A single tyrosine, the only one in its sequence, lies among the acidic and aliphatic residues of a largely helical site on an acyl carrier protein from Saccharothrix. This protein is the target, and the binder is a nanobody. A structure prediction model supplies every structure and binding outcome here, so nothing is measured.

Target sequence: MADDKRLAEDAEDLRELIADILELPVAEVTDDAHFIDELEVDSLSAMHIVINLEKRYGIKVTDEEFKAVDSFADVRELVAAKRGAGS

Starting nanobody: EVQLVESGGGLVQAGGSLRLFCAASGFTVSGKSIAWLRQAPGKRREWVALINSRGGIIYADSVKDRFTISRDNAKNTVSLQMNSLKPEDTAIYFCARPEGLDIDLWGQGTQVTVSS

Predicted complex (target, then binder):
């Protein structure tokens, strides 16, 4: 199991990745900022996020599952849950 | 002694319903994310449902509209209501706590068997 410092750094690396995809300052991608309503994520950006999640973490995320994701906190928690499944 | 303990598993006929419970001790489920996963005989473990720290809910496509996850903060539990059960739902069901980008706590599992 990874120590707490590695887990925090991994989560912040993911925030930076998403901010880069969205072309936003990382400070705007807060845990609670709503992807569609506040950050104006469109379907192309959502697809890029999903592709990068799948590539980085070796997980599968369907369109229907990602439609239920509203914020960065949701992404983090979904990634954790998906990584608990067999890969 | 931080624990998750599942209960409510059993044998049920196809088309029936069953309610699973996940009891937390050593921490409160309020403000935490809790997931359900399952593993059928001879298969890889798969994710079933997630209730996030703010009450948002995501289901796997295979169980959407049939299963309902919920949180009871007063009892410090998360439950999984499973309706319209199919033989394919036969598995050991685990609750788990996502933390950061990984699961840091697993329950021991409860068996669900759906007969035709």
């Amino acid at each position: 199991m990874a120590d707490d410092k590695r887990l925090a750094e991994d989560a912040e690396d993911l925030r930076e990745l998403i901010a880069d995809i969205l072309e936003l300052p990382v400070a705007e991608v807060t845990d609670d900022a709503h992807f569609i309503d506040e950050l104006e994520v469109d379907s192309l950006s959502a697809m890029h996020i999903v592709i990068n999640l799948e590539k980085r973490y070796g997980i599968k995320v369907t369109d229907e599952e990602f439609k239920a994701v509203d914020s960065f906190a949701d992404v983090r928690e979904l990634v954790a849950a998906k990584r608990g499944a067999g890969s | 002694e931080v624990q998750l303990v599942e209960s409510g598993g059993g044998l049920v006929q196809a088309g029936g319903s069953l309610r699973l419970f996940c009891a937390a001790s050593g921490f409160t489920v309020s403000g935490k994310s809790i997931a359900w996963l399952r593993q059928a005989p001879g298969k890889r473990r798969e994710w079933v449902a997630l209730i996030n720290s703010r009450g948002g809910i995501i289901y796997a496509d295979s169980v959407k509209d049939r299963f309902t996850i919920s949180r009871d903060n007063a009892k410090n539990t998360v439950s999984l209501q499973m309706n319209s059960l199919k033989p394919e739902d036969t598995a050991i069901y685990f609750c788990a706590r996502p933390e950061g980008l990984d699961i840091d706590l697993w329950g021991q599992g409860t068996q669900v068997t759906v007969s035709s």

Residues are numbered sequentially along each chain, not by an antibody scheme. Every change is in the nanobody, and each variant is built on and compared with the template, the best design so far.

## Variant 1

What does p.Ser33Met/p.Glu99Ser do in CDR1 and CDR3?

Result: Predicted binding is much weaker. In the template, Ser33 rests against target Glu77 and Glu99 grazes target Ala80. The variant has no reliable pose, so crowding by the longer methionine is only a possibility.

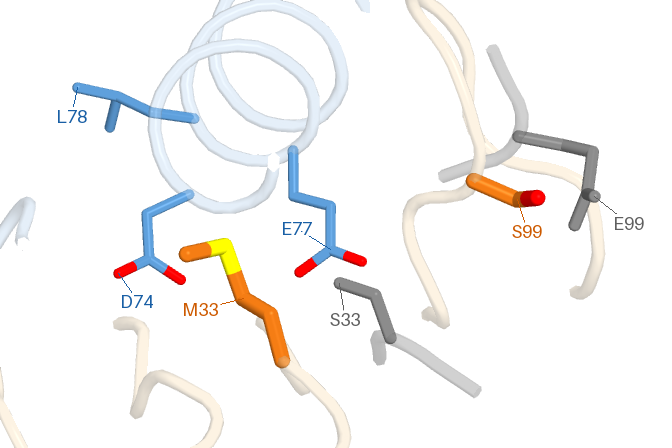
p.Ser33Met/p.Glu99Ser near target Asp74, Glu77 and Leu78, with old side chains gray, new ones orange and target residues blue. Only one of the repeated predictions is pictured each time, with dashes for its possible hydrogen bonds; the discussion ignores those that don't recur across predictions.

## Variant 2

How does p.Ile57Thr in CDR2 compare?

Result: Predicted affinity increases, and Thr57 joins the template. Both isoleucine and the more polar threonine only brush target Ala68, while Arg54 loses a salt bridge to target Asp32. These contacts do not explain the gain.

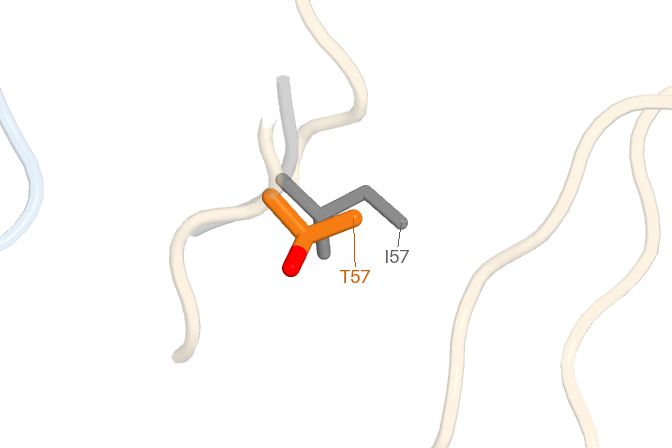
p.Ile57Thr, with no target residue near enough to draw.

## Variant 3

What follows from p.Ser33Ala/p.Ser53Thr in CDR1 and CDR2?

Result: The modelled interaction gets stronger, and both changes are kept. Ala33 packs against target Glu77 as serine did, so that contact needs no hydroxyl. Ser53 skims the same glutamate in the template, while Thr53 has no consistent partner. The source of the improvement is unclear.

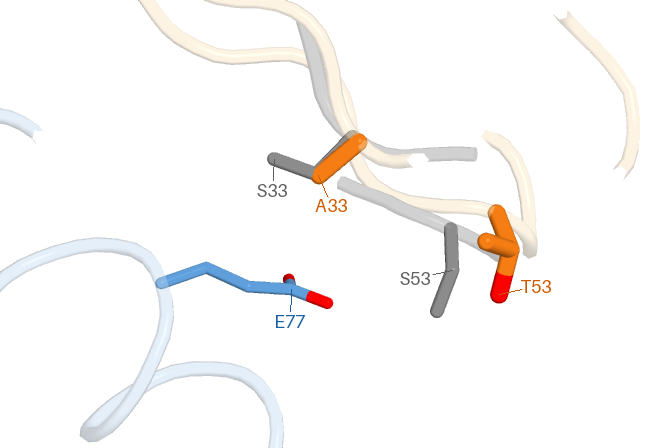
p.Ser33Ala/p.Ser53Thr beside target Glu77.

## Variant 4

What happens with p.Pro98Asn/p.Leu101Glu in CDR3?

Result: Predicted affinity decreases sharply, and no dependable pose emerges. In the template, Pro98 lies against target Glu77. Leu101 nestles among target Asp10, Ala11, Tyr57, Arg76 and Val79, with a backbone hydrogen bond to Arg83. Burying a carboxylate in that pocket is probably costly, though losing proline's rigidity may also matter.

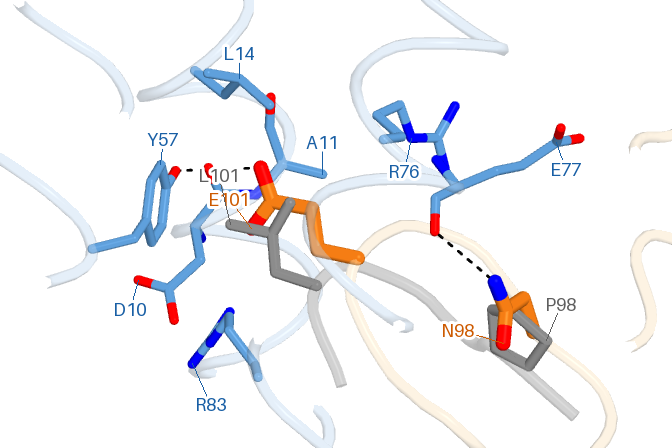
p.Pro98Asn/p.Leu101Glu with target Asp10, Tyr57, Arg76, Glu77 and Arg83.

## Variant 5

What is the effect of p.Gly100Ser in CDR3?

Result: Predicted binding is weaker. Glycine lightly touches target Arg76 and Ala80. Serine adds faint contacts with target Leu7, Ala11 and Glu77, but Ile103 loses its packing against target Ala80. A side chain here may disturb how the loop sits.

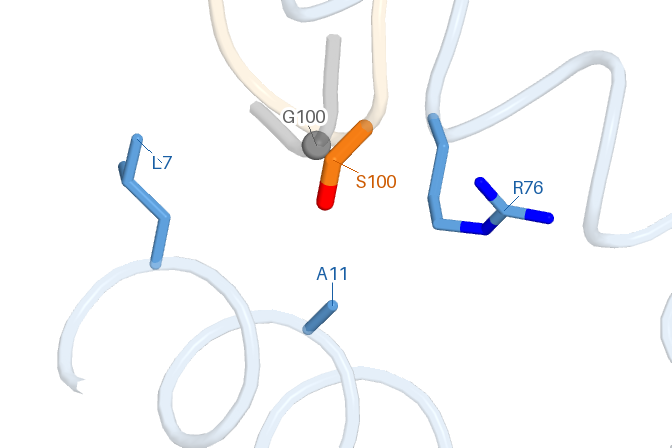
p.Gly100Ser near target Leu7, Ala11 and Arg76.

## Variant 6

How does CDR2 respond to p.Leu50Trp/p.Thr57Gly?

Result: The modelled interaction gets much weaker. Trp50 retains leucine's packing against target Glu77, adds a hydrogen bond to it and reaches target Leu78. However, Trp47 loses target Leu78, Ile58 loses target Glu65, and Gly57 gives up the light touch on target Ala68. The indole may displace its neighbours, or glycine may loosen the strand.

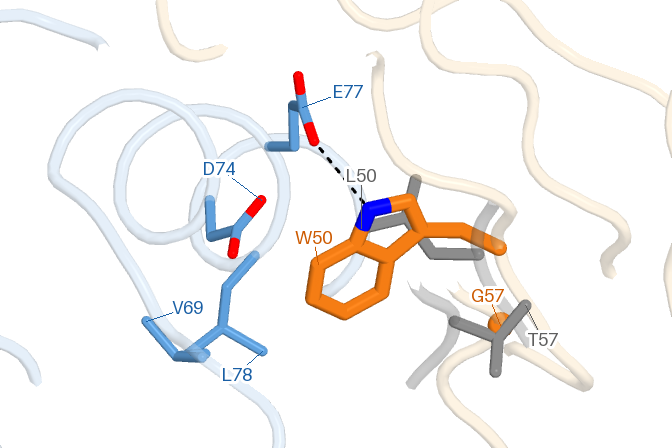
p.Leu50Trp/p.Thr57Gly with target Val69, Asp74, Glu77 and Leu78.

## Variant 7

What comes of p.Asn52Lys/p.Ile103Phe in CDR2 and CDR3?

Result: Predicted affinity decreases steeply. Lys52 replaces a hydrogen bond to target Asp74 with salt bridges to Asp70 and Asp74 and a hydrogen bond to the backbone of Ala68. Phe103 extends isoleucine's contact with target Ala80 to Ala81 and Gly84, and Thr53 gains hydrogen bonds to target Glu77. These added contacts leave the loss unexplained.

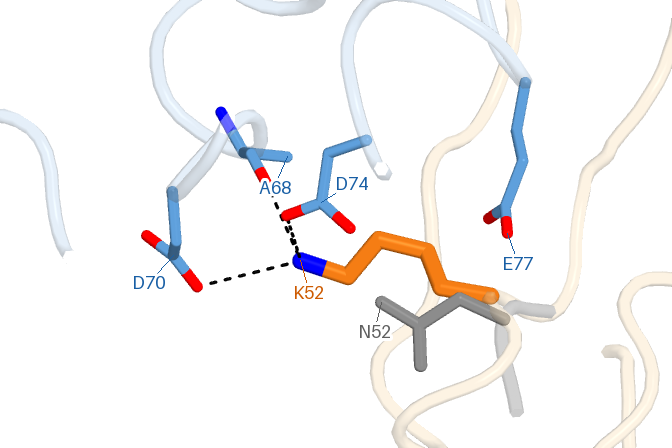
p.Asn52Lys among target Ala68, Asp70, Asp74 and Glu77.

## Variant 8

Does p.Asp102Glu in CDR3 make a difference?

Result: Predicted binding is about the same, and the template keeps aspartate. Either acid forms a salt bridge with target Arg83. The longer glutamate also reaches target Leu7, to no evident benefit.

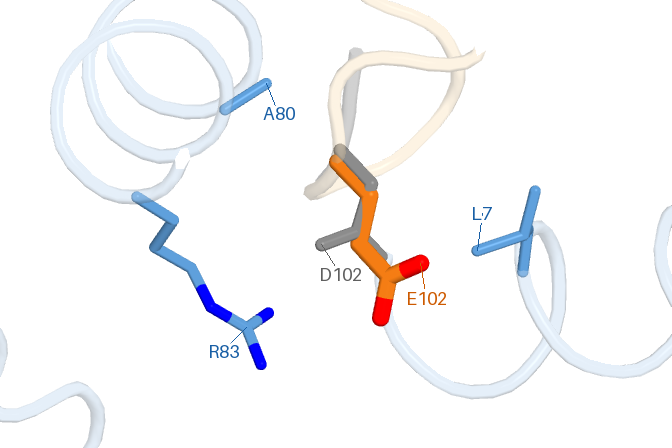
p.Asp102Glu with target Leu7, Ala80 and Arg83.

## Variant 9

How does p.Ile58Val/p.Leu101Ala, in CDR2 and CDR3, fare?

Result: Predicted binding is far weaker. Val58 preserves isoleucine's contacts with target Glu65 and Ala68, but Ala101 loses all of leucine's packing and retains only the backbone bond to target Arg83. Elsewhere, Asp61 lets go of target Thr62 and Leu50 picks up target Leu78. The emptied pocket is the likeliest cause, although the changes are not separated.

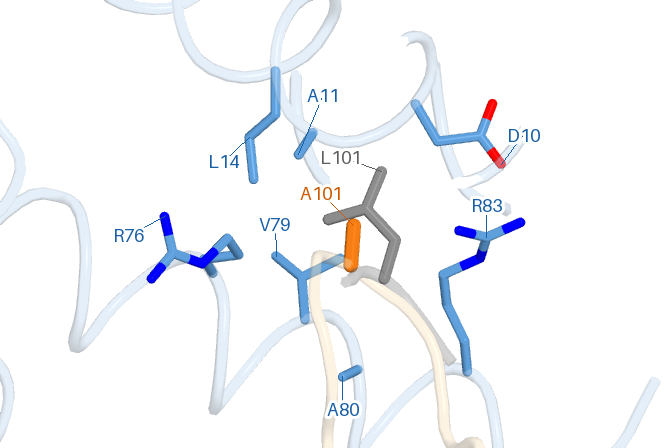
p.Leu101Ala facing target Asp10, Ala11, Leu14, Arg76 and Val79.

## Variant 10

What does p.Gly100Gln/p.Leu101Tyr do to CDR3?

Result: Predicted affinity decreases greatly. Gln100 finds no steady partner. Tyr101 keeps most of leucine's contacts, trades target Asp10 for Leu14 and hydrogen-bonds to the backbone of target Ala11, while Ile103 slips off target Ala80. Either enlarged side chain could be shifting the loop.

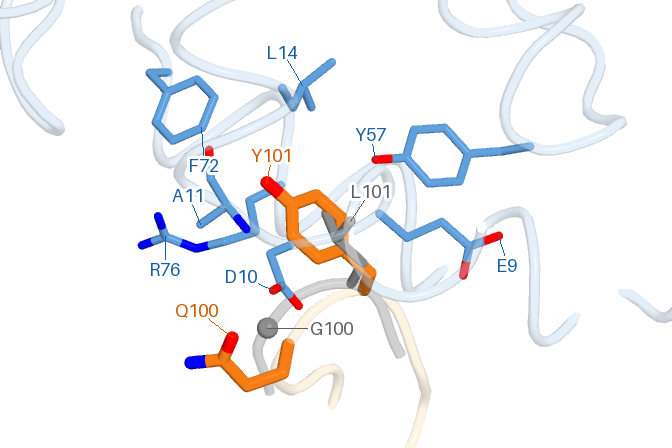
p.Gly100Gln/p.Leu101Tyr near target Asp10, Ala11, Leu14, Tyr57 and Arg76.

## Variant 11

And p.Leu101Phe alone?

Result: The modelled interaction gets weaker. Phenylalanine also exchanges target Asp10 for Leu14, keeping Ala11, Tyr57, Arg76, Val79 and the backbone bond to Arg83. Hydrophobicity is apparently not enough: the pocket seems to suit branched leucine better than a flat ring.

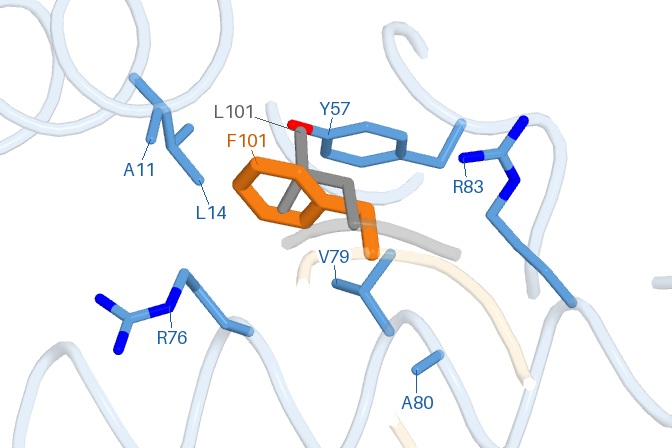
p.Leu101Phe among target Ala11, Leu14, Tyr57, Arg76 and Val79.

## Variant 12

What happens with p.Gly100Arg/p.Leu101Asn in CDR3?

Result: Predicted binding is much weaker. Arg100 only grazes target Leu7, Ala11 and Arg76. Asn101 hydrogen-bonds to the backbone of target Asp10, but of leucine's packing partners only Ala11 remains. Asp102 loses its salt bridge to target Arg83, and Ile103 leaves target Ala80, suggesting that the pair unsettles the loop.

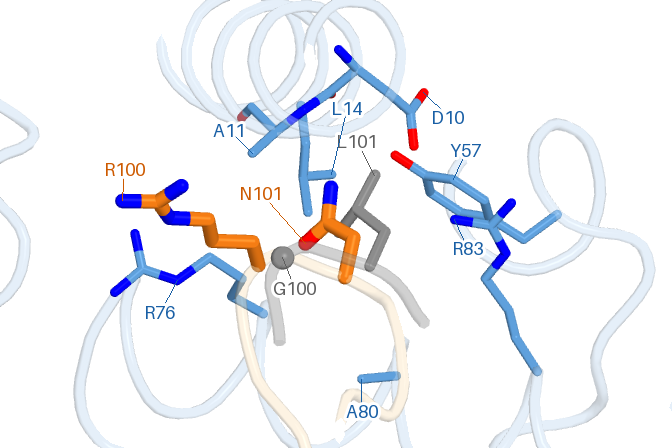
p.Gly100Arg/p.Leu101Asn with target Asp10, Ala11, Arg76 and Arg83.

## Variant 13

How does p.Leu101Arg compare?

Result: Predicted affinity decreases by a wide margin. Arginine makes a salt bridge to target Asp10 and a hydrogen bond to target Tyr57, but gives up packing with target Ala11, Arg76 and Val79. Ile103 moves from target Ala80 to Gly84. The polar bonds apparently cannot repay the lost nonpolar fit.

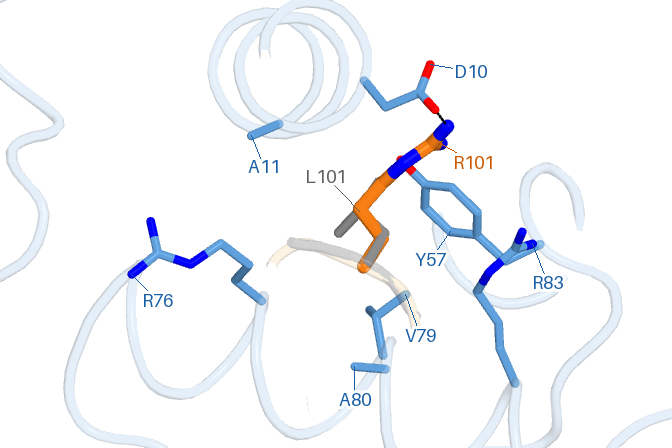
p.Leu101Arg with target Asp10, Ala11, Tyr57, Arg76 and Val79.

## Variant 14

What follows from p.Asn52Lys/p.Arg54Tyr in CDR2?

Result: Predicted binding is stronger, and both changes enter the template. Lys52 again bridges target Asp70 and Asp74 and bonds to the backbone of Ala68, a natural match of amine and acidic patch. Tyr54 replaces arginine's salt bridge to target Asp32, present in this template, with packing across Asp31, Asp32 and Ala73. Thr53 gains hydrogen bonds to target Glu77, and Leu50 reaches target Leu78. Neither change is isolated, but lysine makes the same contacts in variant 7, which casts suspicion on Phe103 for that loss.

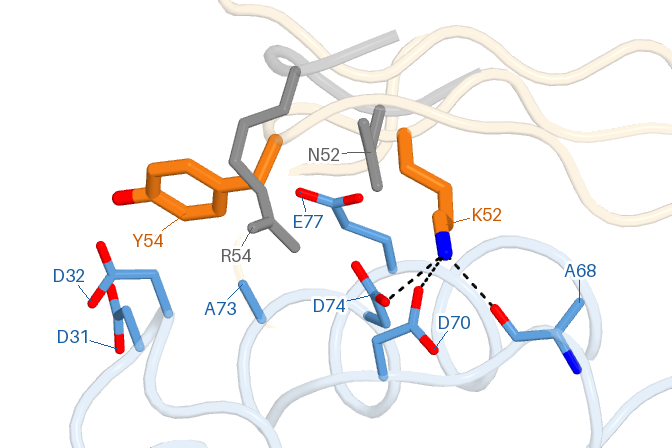
p.Asn52Lys/p.Arg54Tyr with target Asp31, Asp32, Asp70, Ala73 and Asp74.

## Variant 15

What is the effect of p.Lys52Arg/p.Tyr54Leu in CDR2?

Result: The modelled interaction gets far weaker. Arg52 reproduces lysine's contacts, whereas Leu54 merely brushes target Asp32 and loses Asp31 and Ala73. This points to the missing aromatic face, though a cost from the bulkier arginine is not excluded.

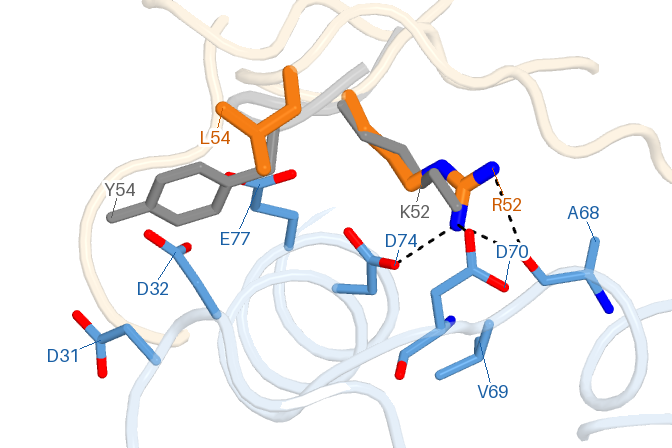
p.Lys52Arg/p.Tyr54Leu near target Asp31, Asp32, Asp70 and Asp74.

## Variant 16

How does p.Leu50His/p.Pro98Asn, in CDR2 and CDR3, fare?

Result: Predicted affinity decreases. His50 packs against target Glu77 and Leu78 as leucine does. Where proline skims target Glu77 and Ala80, Asn98 bonds to the former's backbone and packs against the latter. Ile103 shifts from target Ala80 to Gly84, and Arg44 loses target Gly86. A more polar residue 50 or a looser CDR3 could be responsible.

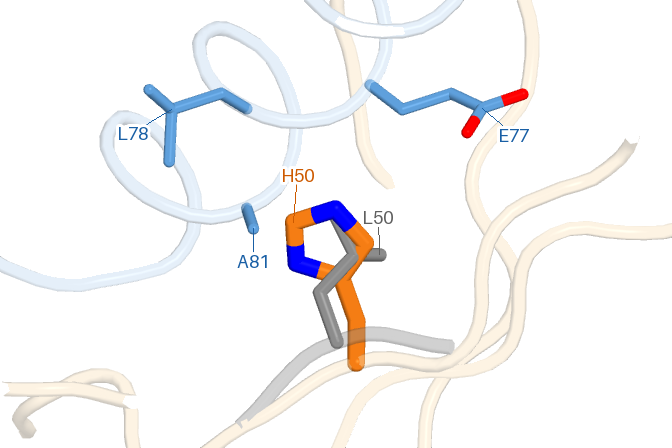
p.Leu50His beside target Glu77, Leu78 and Ala81.

## Variant 17

What does p.Thr53Lys do in CDR2?

Result: Predicted binding is weaker. Lysine gains a salt bridge to target Asp32, but threonine's hydrogen bonds to target Glu77 give way to simple packing, and the new charge sits near target Arg76. Tyr54 also loses target Asp31 and Ala73. Repulsion and a displaced neighbour plausibly outweigh the new ion pair.

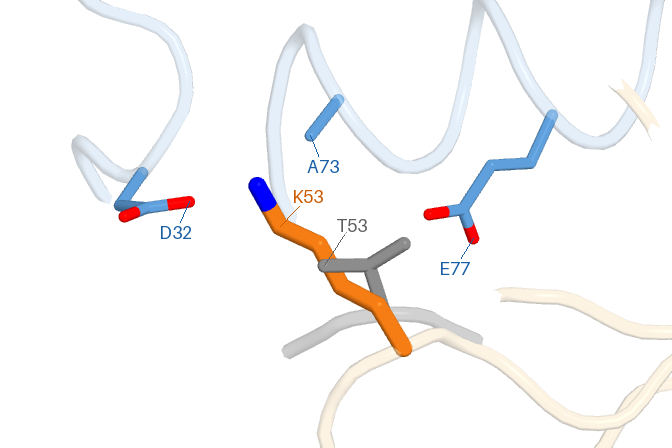
p.Thr53Lys with target Asp32, Ala73 and Glu77.

## Variant 18

What comes of p.Leu50Tyr/p.Ile103Trp in CDR2 and CDR3?

Result: Predicted affinity decreases sharply, with no trustworthy pose. In the template, Leu50 lies against target Glu77 and Leu78, and Ile103 against target Ala80. Large rings may not fit so close to this helix.

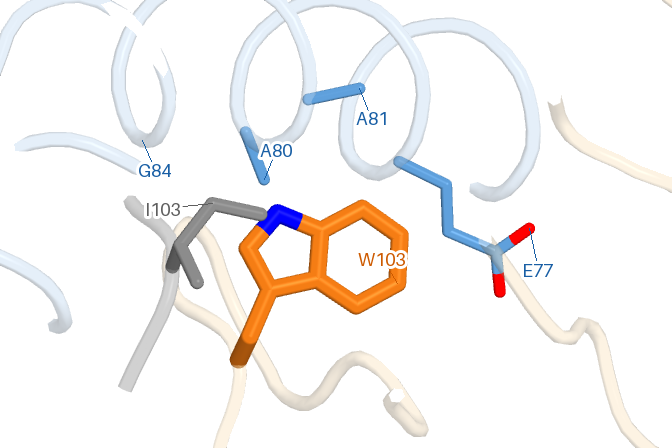
p.Ile103Trp near target Glu77, Ala80, Ala81 and Gly84.

## Variant 19

And p.Leu50Tyr/p.Ile103Gln?

Result: The modelled interaction gets much weaker, again without a reliable pose. Tyr50 is common to this variant and the previous one, which makes it a suspect. Polar glutamine may also be a poor substitute for isoleucine against target Ala80.

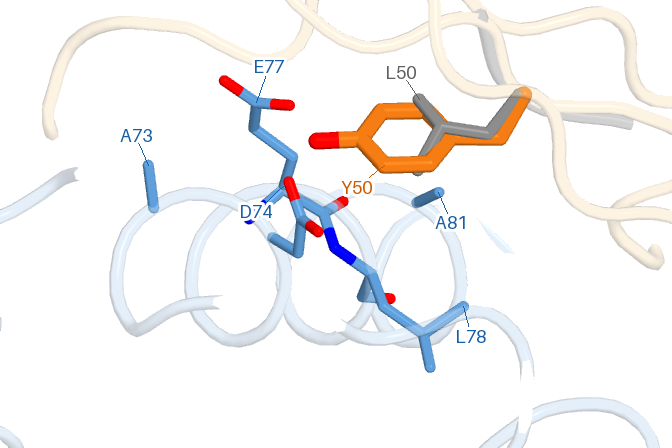
p.Leu50Tyr, laid onto the template's pose, with target Asp74, Glu77, Leu78 and Ala81.

## The final design

Variant 14 is the best overall, carrying p.Ser33Ala/p.Asn52Lys/p.Ser53Thr/p.Arg54Tyr/p.Ile57Thr. Its predicted binding is far stronger than that of the starting nanobody, and its interface is modelled with confidence.

Final nanobody: EVQLVESGGGLVQAGGSLRLFCAASGFTVSGKAIAWLRQAPGKRREWVALIKTYGGTIYADSVKDRFTISRDNAKNTVSLQMNSLKPEDTAIYFCARPEGLDIDLWGQGTQVTVSS

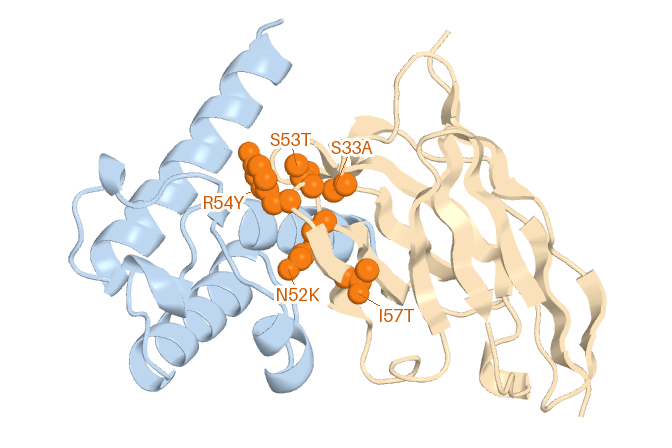
The final complex, with the target pale blue, the binder pale orange and side chains that differ from the start as orange spheres.

## What this target wants

In CDR3, the predictions favor leucine at 101, filling the pocket beside target Tyr57 and Val79. They also favor glycine at 100 and either acid at 102, facing target Arg83. Pro98 and Ile103 are best retained, though neither is tested alone.

In CDR2, they favor Lys52 at target Asp70 and Asp74 together with Tyr54 across target Asp31, Asp32 and Ala73. Along target Glu77 and Leu78, the preferred side chains are modest in size: Ala33 from CDR1, Leu50 and Thr53. Threonine is preferred at 57 for reasons the contacts do not reveal.

The framework supplies contacts that no variant tests directly. Trp47 packs against target Glu65, Leu78, Ala81 and Lys82, Lys64 pairs with target Glu64, and Leu37, Arg44, Arg45 and Trp106 hold the target's C-terminal residues.

The predictions argue against charged, polar, tiny or aromatic residues at 101 and against lysine at 53. Rings at 50 or 103 are also doubtful, although they appear only in paired changes. A new salt bridge or hydrogen bond is a poor trade on this surface when it costs existing packing.